The target was a putative secreted protein from Desulfobaculum xiamenense: MRAASSNAARTTARTMDGSMRKHVLRQSDDGKTVNIALGDELLLHLAENPTTGYGWEFSSPLEATGVSLLYDTFEPPTSRNDGAGGLRILTLRAQKKGQTILKLAYRRPWEREEDTPMRITFTLNIM

The starting design was a 77-residue minibinder: MSRLEELEFILEGNDSGNDPSLMAGVAREPDGIYMWARKRDRKSGKVEPLLVEKAESEEEYEEMKREFLEKLEEILQ

Predicted complex (target, then binder):
């Protein structure tokens, strides 16, 4: 539905009384604006193949963004087919009301950040 | 598992060790075999590169791997 794309994260149902919710964002949600409530969790589901040296890095310190990192987990691929990578799940918590921008780059330690093949950006409205 | 055994496990492309902020691996590229390690700071989310070394062949990689792991262990102290 077109209306769902303005809030690109998948959420559980919530009430207006401020119940905690979880919001899932994927690489395909790059460039979207997400409305989340203070205290909500944001789960970034990012494809990552560490055998290439690439990994997802935040482009700026999280302290400046109003979110904090709760968990950083990696689920290896269940199949060896087609050079499949795994899934990096970065779980964040909304800590400060306001609009903020969350940027990530997919980069390798021996390459400059500006040479990364992939960047993603999410705009967060923390209410 | 000893610290070096844990680091070797992580280096071989598996991040299931006891420190999920530590990432390490081996990347095989046309110009060489890169051993790399980096650590994500939990508060900032910032990733710090810890060590990167390049081997020119699988044989050189096997010869270099122990020293790489020993250097990494020293950095992590």
């Amino acid at each position: 539905m077109r209306a769902a794309s303005s809030n690109a994260a998948r959420t559980t149902a919530r009430t207006m009384d401020g119940s905690m919710r979880k919001h899932v964002l994927r690489q395909s949600d790059d460039g979207k604006t997400v409305n989340i409530a203070l205290g909500d969790e944001l789960l970034l589901h990012l494809a990552e193949n560490p055998t290439t040296g690439y990994g997802w890095e935040f482009s700026s310190p999280l302290e400046a963004t109003g979110v904090s990192l709760l968990y950083d987990t990696f689920e290896p691929p269940t199949s060896r087919n087609d050079g499949a990578g795994g899934l990096r799940i970065l779980t964040l918590r909304a800590q400060k009301k306001g609009q903020t921008i969350l940027k990530l780059a997919y980069r390798r330690p021996w390459e400059r950040e500006e040479d990364t093949p992939m960047r993603i950006t999410f705009t967060l409205n923390i209410m | 598992m000893s610290r070096l055994e844990e680091l070797e496990f992580i280096l071989e492309g598996n991040d299931s060790g006891n420190d999920p902020s530590l990432m390490a691996g081996v990347a095989r590229e046309p110009d060489g075999i890169y051993m790399w390690a980096r650590k994500r700071d939990r508060k900032s989310g910032k990733v710090e590169p810890l060590l990167v070394e390049k081997a020119e062949s699988e044989e050189e990689y096997e010869e270099m791997k122990r020293e790489f792991l020993e250097k990494l262990e020293e950095i992590l102290q």

The site ran from the target's P50, T52, G53, P109 and W110, across strands bearing W56, E57, D72 and R88, to L62. The binder faced it with three strands, setting A27, Y34, W36 and V52 around target W110 and extending R38 and R40 toward the target's backbone. All structures here were computed, and the binding outcomes are predictions drawn from those models, not measurements.

## Step 1: K43->M

Carrying K43->M, the binder was predicted to bind much like the starting design. This loop lysine had only grazed target L62 and E63, and methionine made no lasting contact. The charge apparently mattered little, and the starting design remained the current lead.

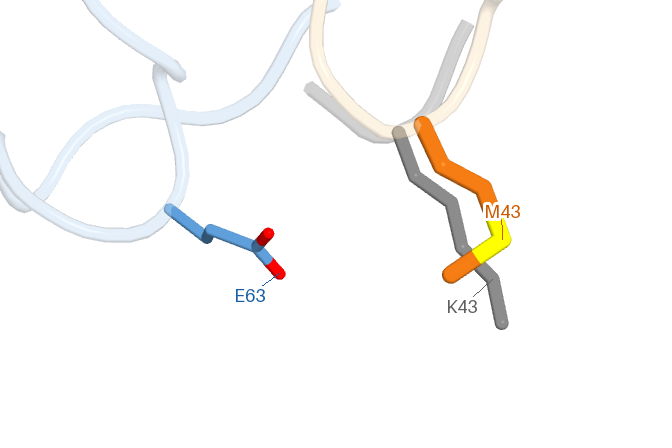
K43->M near target E63, with the old side chain gray, the new one orange and target residues blue. In every panel, a dashed line is a polar contact in that particular model; only those that persist from model to model count as bonds in the text.

## Step 2: G45->M

For G45->M, the prediction was sharply weaker binding. The glycine, on the binder's third strand, had lain lightly against target F58 and L62, while the variant could not be placed reliably. Glycine may have allowed a close approach or a backbone shape that larger residues disfavor.

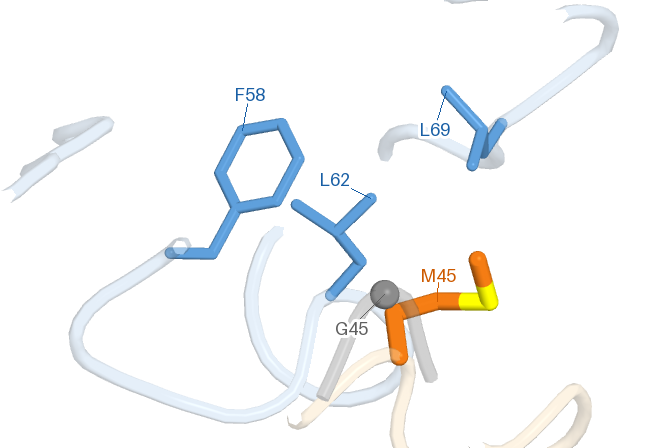
G45->M beside target F58, L62 and L69.

## Step 3: W36->L

W36->L pushed predicted binding far downward. From the second strand, tryptophan had rested on target P50, G53, P109 and W110; with leucine, no convincing complex emerged. Broad aromatic rings stack well on prolines, and leucine was probably too small to span this patch.

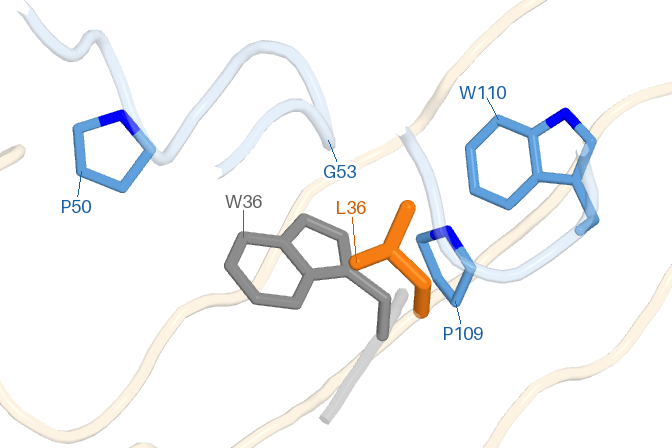
W36->L amid target P50, G53, P109 and W110.

## Step 4: R38->Q

Introduced into this binder, R38->Q was a major setback for computed binding. This second-strand arginine had hydrogen-bonded to the backbone of target G53 and Y54, and the variant's placement was uncertain. Glutamine also donates hydrogen bonds, but perhaps lacked the reach and charge needed.

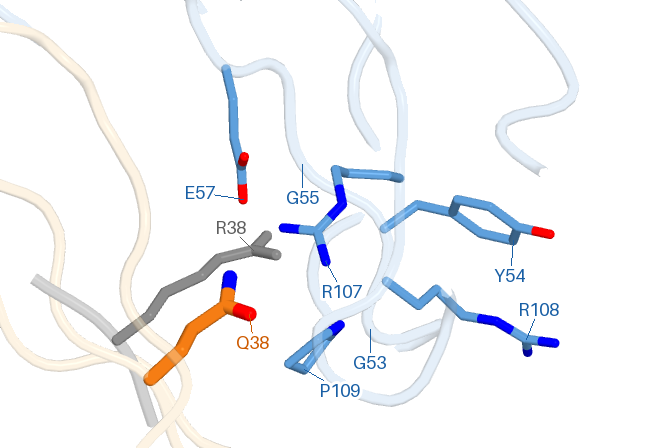
R38->Q near target G53, Y54, E57 and R107.

## Step 5: R40->I

Compared with the current lead, R40->I was predicted to reduce affinity. Further along the second strand, R40 had hydrogen-bonded to the target's W56 backbone, formed a salt bridge with D72 and leaned on L90, despite the like charge of R88 nearby. Isoleucine merely brushed target L69, D72 and R88, and losing the polar links likely outweighed any relief from repulsion.

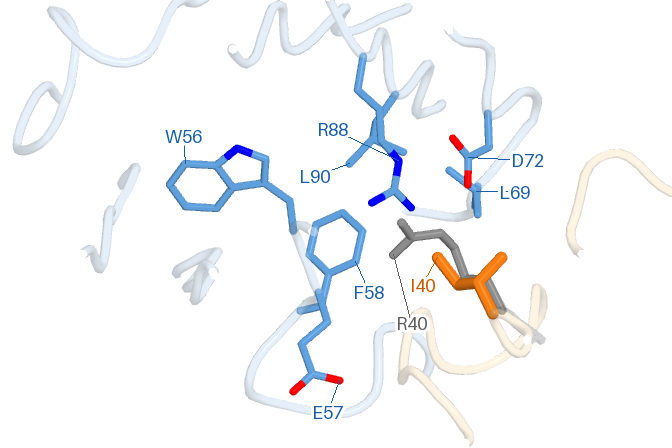
R40->I among target W56, D72, R88 and L90.

## Step 6: A27->G

The A27->G mutant was expected to bind far less avidly than the current lead. Alanine, on the first strand, had nestled against target T52 and W110, whereas glycine gave no dependable binding mode. Removing the methyl group may have opened a gap, loosened the strand, or both.

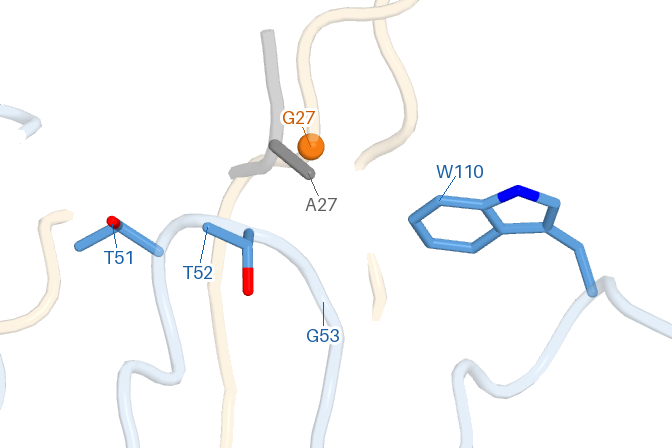
A27->G beside target T52 and W110.

## Step 7: R40->K

With R40->K, the binder was predicted to bind much worse. Lysine kept the charge, but no trustworthy arrangement replaced arginine's links to target W56 and D72. Charge alone was evidently insufficient: arginine's flat guanidinium group can engage several acceptors over a wider span. The contacts did not explain why lysine fared worse than isoleucine.

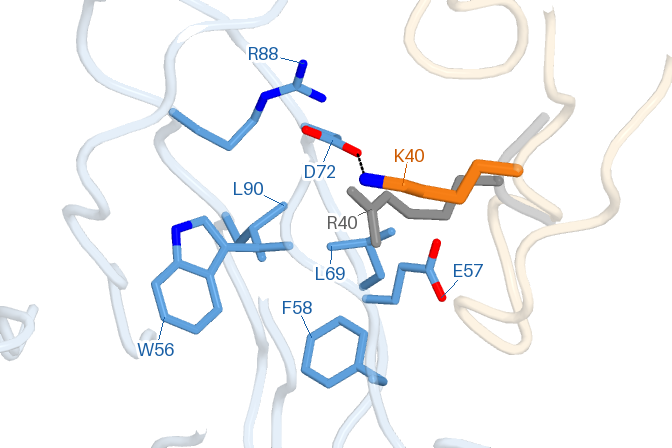
R40->K near target W56, D72 and R88.

## Step 8: S44->I

The call for S44->I was that modelled binding went down. The loop serine had shared a backbone-to-backbone hydrogen bond with target L62, and the variant's position was left in doubt. Isoleucine retains those backbone atoms, but its branched side chain may have disfavored the loop shape presenting them.

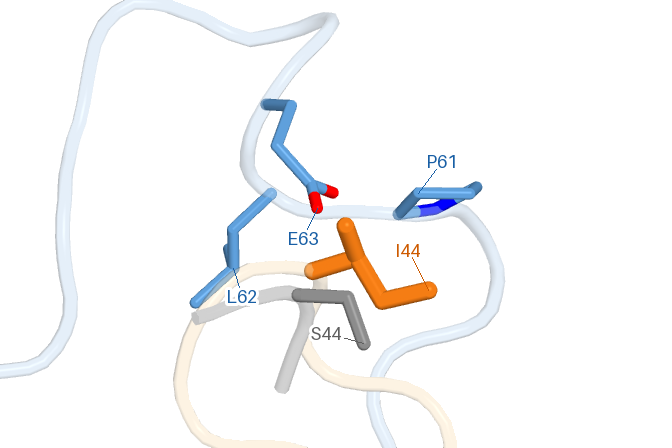
S44->I, with the variant laid onto the earlier design's pose, near target P61, L62 and E63.

## Step 9: V47->T

V47->T moved predicted binding upward, and the variant became the current lead. Both residues lay against target E57 from the third strand, so the contacts offered no clear explanation. Threonine keeps valine's strand-friendly shape, and its hydroxyl plausibly made a better neighbor for a carboxylate.

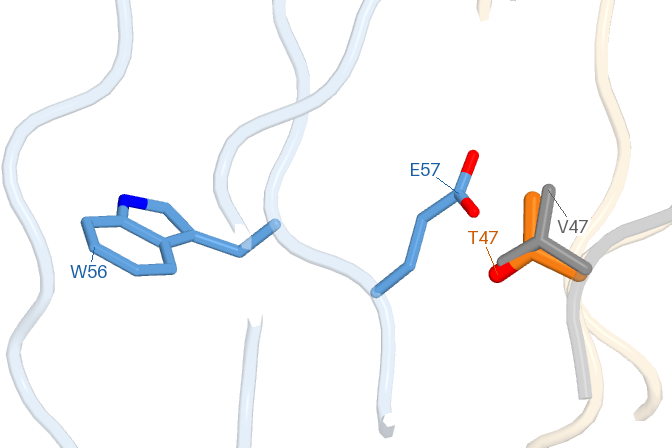
V47->T beside target W56 and E57.

## Step 10: D15->Q and E29->D

Introduced together, D15->Q and E29->D improved computed binding, and both joined the current lead. In a binder loop, D15 had scarcely reached target P76; Q15 hydrogen-bonded to the backbone of target D72 and F74 and lay against T73 and F74. A longer, neutral amide can donate bonds that aspartate cannot. On the first strand, D29 kept E29's salt bridge to target R108, though it sat near the like-charged E111.

Elsewhere, the binder's E12, S44 and K46 gained contacts with target R80, P61 and S59, respectively, while binder V52 left target P109. Neither edit was tried alone, so the credit could not be assigned.

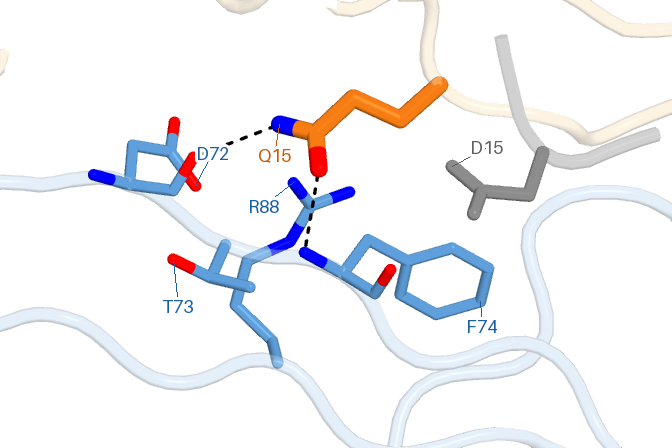
D15->Q, with the old binder laid onto the new pose, near target D72, T73 and F74.

## Step 11: V52->P

Relative to the current lead, V52->P was predicted to reduce affinity greatly. Proline still touched target W110, as valine had, but binder E12 and N14 lost hydrogen bonds to target R80, and binder S44 left target P61. Lacking a backbone NH, proline may have distorted the third strand.

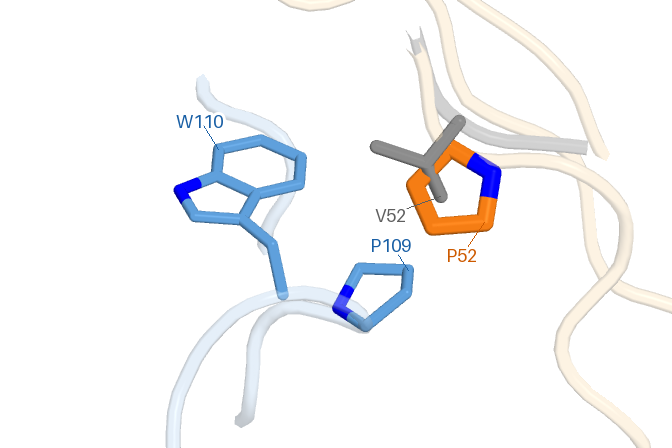
V52->P beside target P109 and W110.

## Step 12: R40->M

The R40->M mutant was expected to bind less avidly than the current lead. Methionine settled against target E57, giving up arginine's bonds to W56 and D72. Binder R38 lost its salt bridge to target E57, and new hydrogen bonds from binder R38 and G45 did not compensate. Length without the guanidinium group seemed no more sufficient than charge had been.

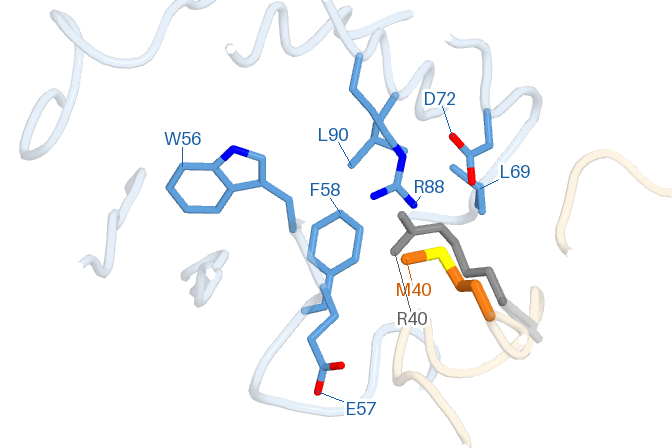
R40->M among target W56, E57 and D72.

## Step 13: M23->K

Bearing M23->K, the binder was predicted to bind worse. In the current lead, this first-strand methionine only skimmed target R88. Lysine pressed against that arginine, bringing positive charges together, and repulsion was a likely cost. Binder Q15 also lost its bond to target D72.

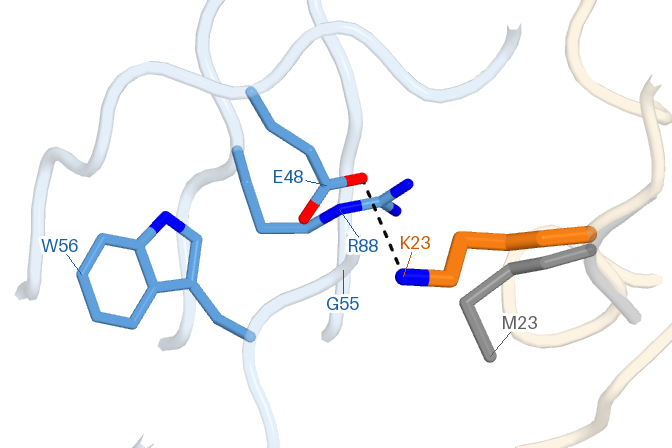
M23->K near target E48, W56 and R88.

## Step 14: G45->Y

For G45->Y, the forecast was weaker binding. Where glycine had hardly touched the target, tyrosine covered F58, L69, D72 and L90 and hydrogen-bonded to D72. Yet the binder's E12 and N14 released target R80, and its Q15 lost the bond to target D72. As with methionine here, bulk may have disturbed the fit, despite the richer local contact.

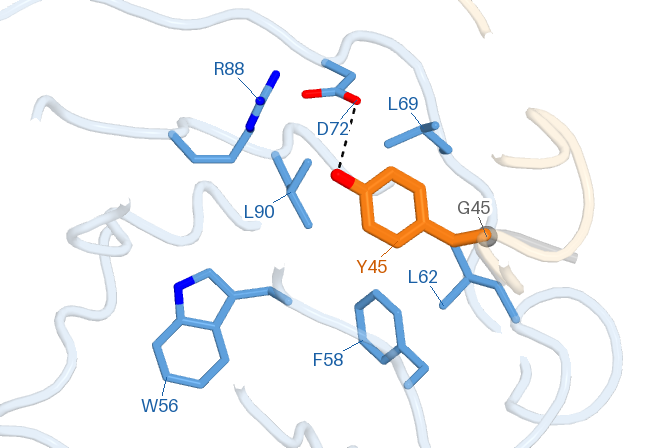
G45->Y among target F58, L69, D72 and L90.

## Step 15: R38->N and S44->G

Together, R38->N and S44->G drove predicted binding downward. In the current lead, R38 bonded to the backbone of target G53 and R107 and paired with E57; asparagine kept only the contact with P109. Glycine gave up serine's hold on target P61 and L62, and the binder shifted on the site. Either edit could have been responsible, although the loss echoed R38->Q.

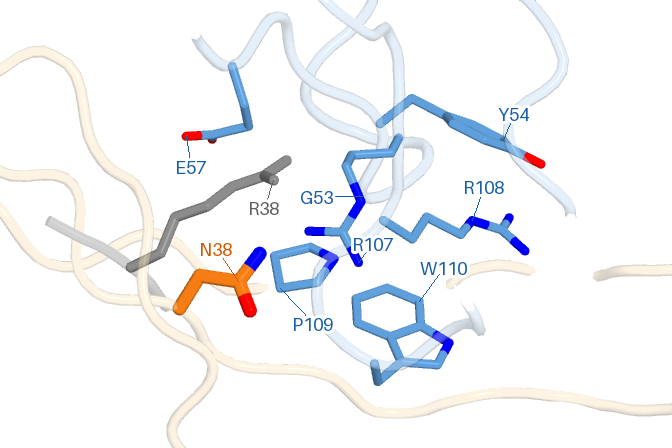
R38->N near target G53, E57, R107 and P109.

## Step 16: S44->V

On its own, S44->V was a severe setback for modelled binding. Serine's contact with target P61 and backbone bond to L62 gave way to glancing contact with F58 and E63, and the binder changed position. Valine, like isoleucine, branches next to the backbone, again suggesting that this loop tolerated such branching poorly.

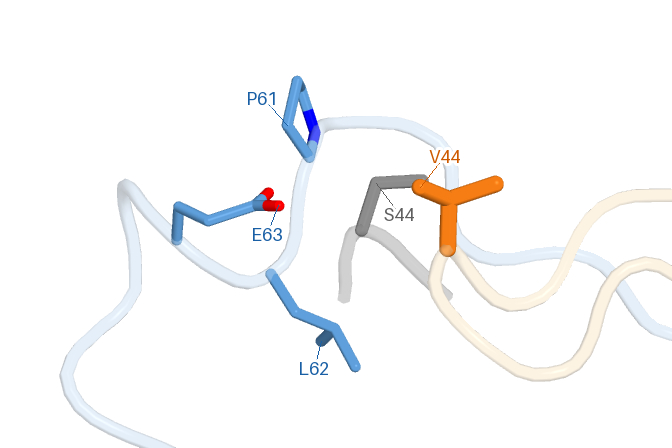
S44->V beside target P61, L62 and E63.

## Step 17: K46->I

Against the current lead, K46->I was predicted to enhance affinity, and it was kept. Isoleucine gave up lysine's hydrogen bond to the target's S59 backbone but stayed against S60 and P61. A compact, nonpolar residue that favors strands plausibly suited both this surface and the binder's third strand.

Binder V52 regained target P109 as binder W36 left it. The bonds from binder E12 and N14 to target R80 vanished here too, so their loss alone was unlikely to explain the earlier setbacks.

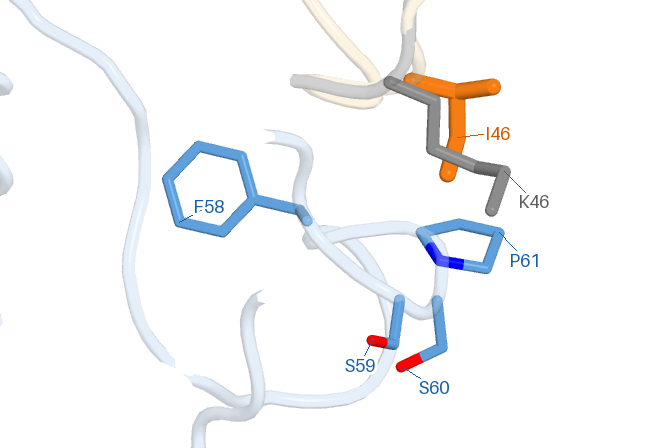
K46->I beside target S59, S60 and P61.

## What the predictions favored

The best design overall carried D15->Q, E29->D, K46->I and V47->T. It had a confidently modelled interface and was predicted to bind far better than the starting design.

Its sequence was: MSRLEELEFILEGNQSGNDPSLMAGVARDPDGIYMWARKRDRKSGITEPLLVEKAESEEEYEEMKREFLEKLEEILQ

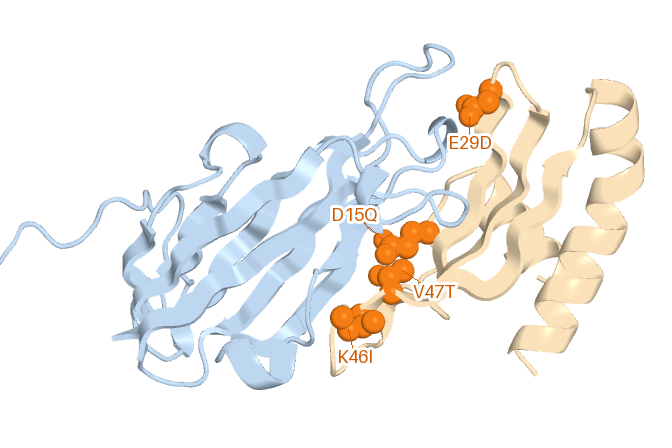
The whole final complex, with the target pale blue, the binder pale orange and side chains that differ from the start as orange spheres.

The predictions favored a snug nonpolar cluster around target W110, with a broad aromatic at binder position 36, alanine's methyl group at 27 and valine at 52. They favored arginine at binder positions 38 and 40, reaching the target's exposed backbone and its acids E57 and D72. No shorter polar residue, hydrophobic residue or lysine tried at one or the other matched it.

Near target P61 and L62, the preferred binder residues were serine at 44, glycine at 45 and isoleucine at 46, followed by threonine at 47 beside target E57. Glutamine at binder position 15, facing the target's backbone, and aspartate at 29, facing target R108, were supported only as a pair.

On the binder, the models argued against branching at 44, bulk at 45, glycine at 27, proline at 52 and a positive charge at 23, opposite target R88.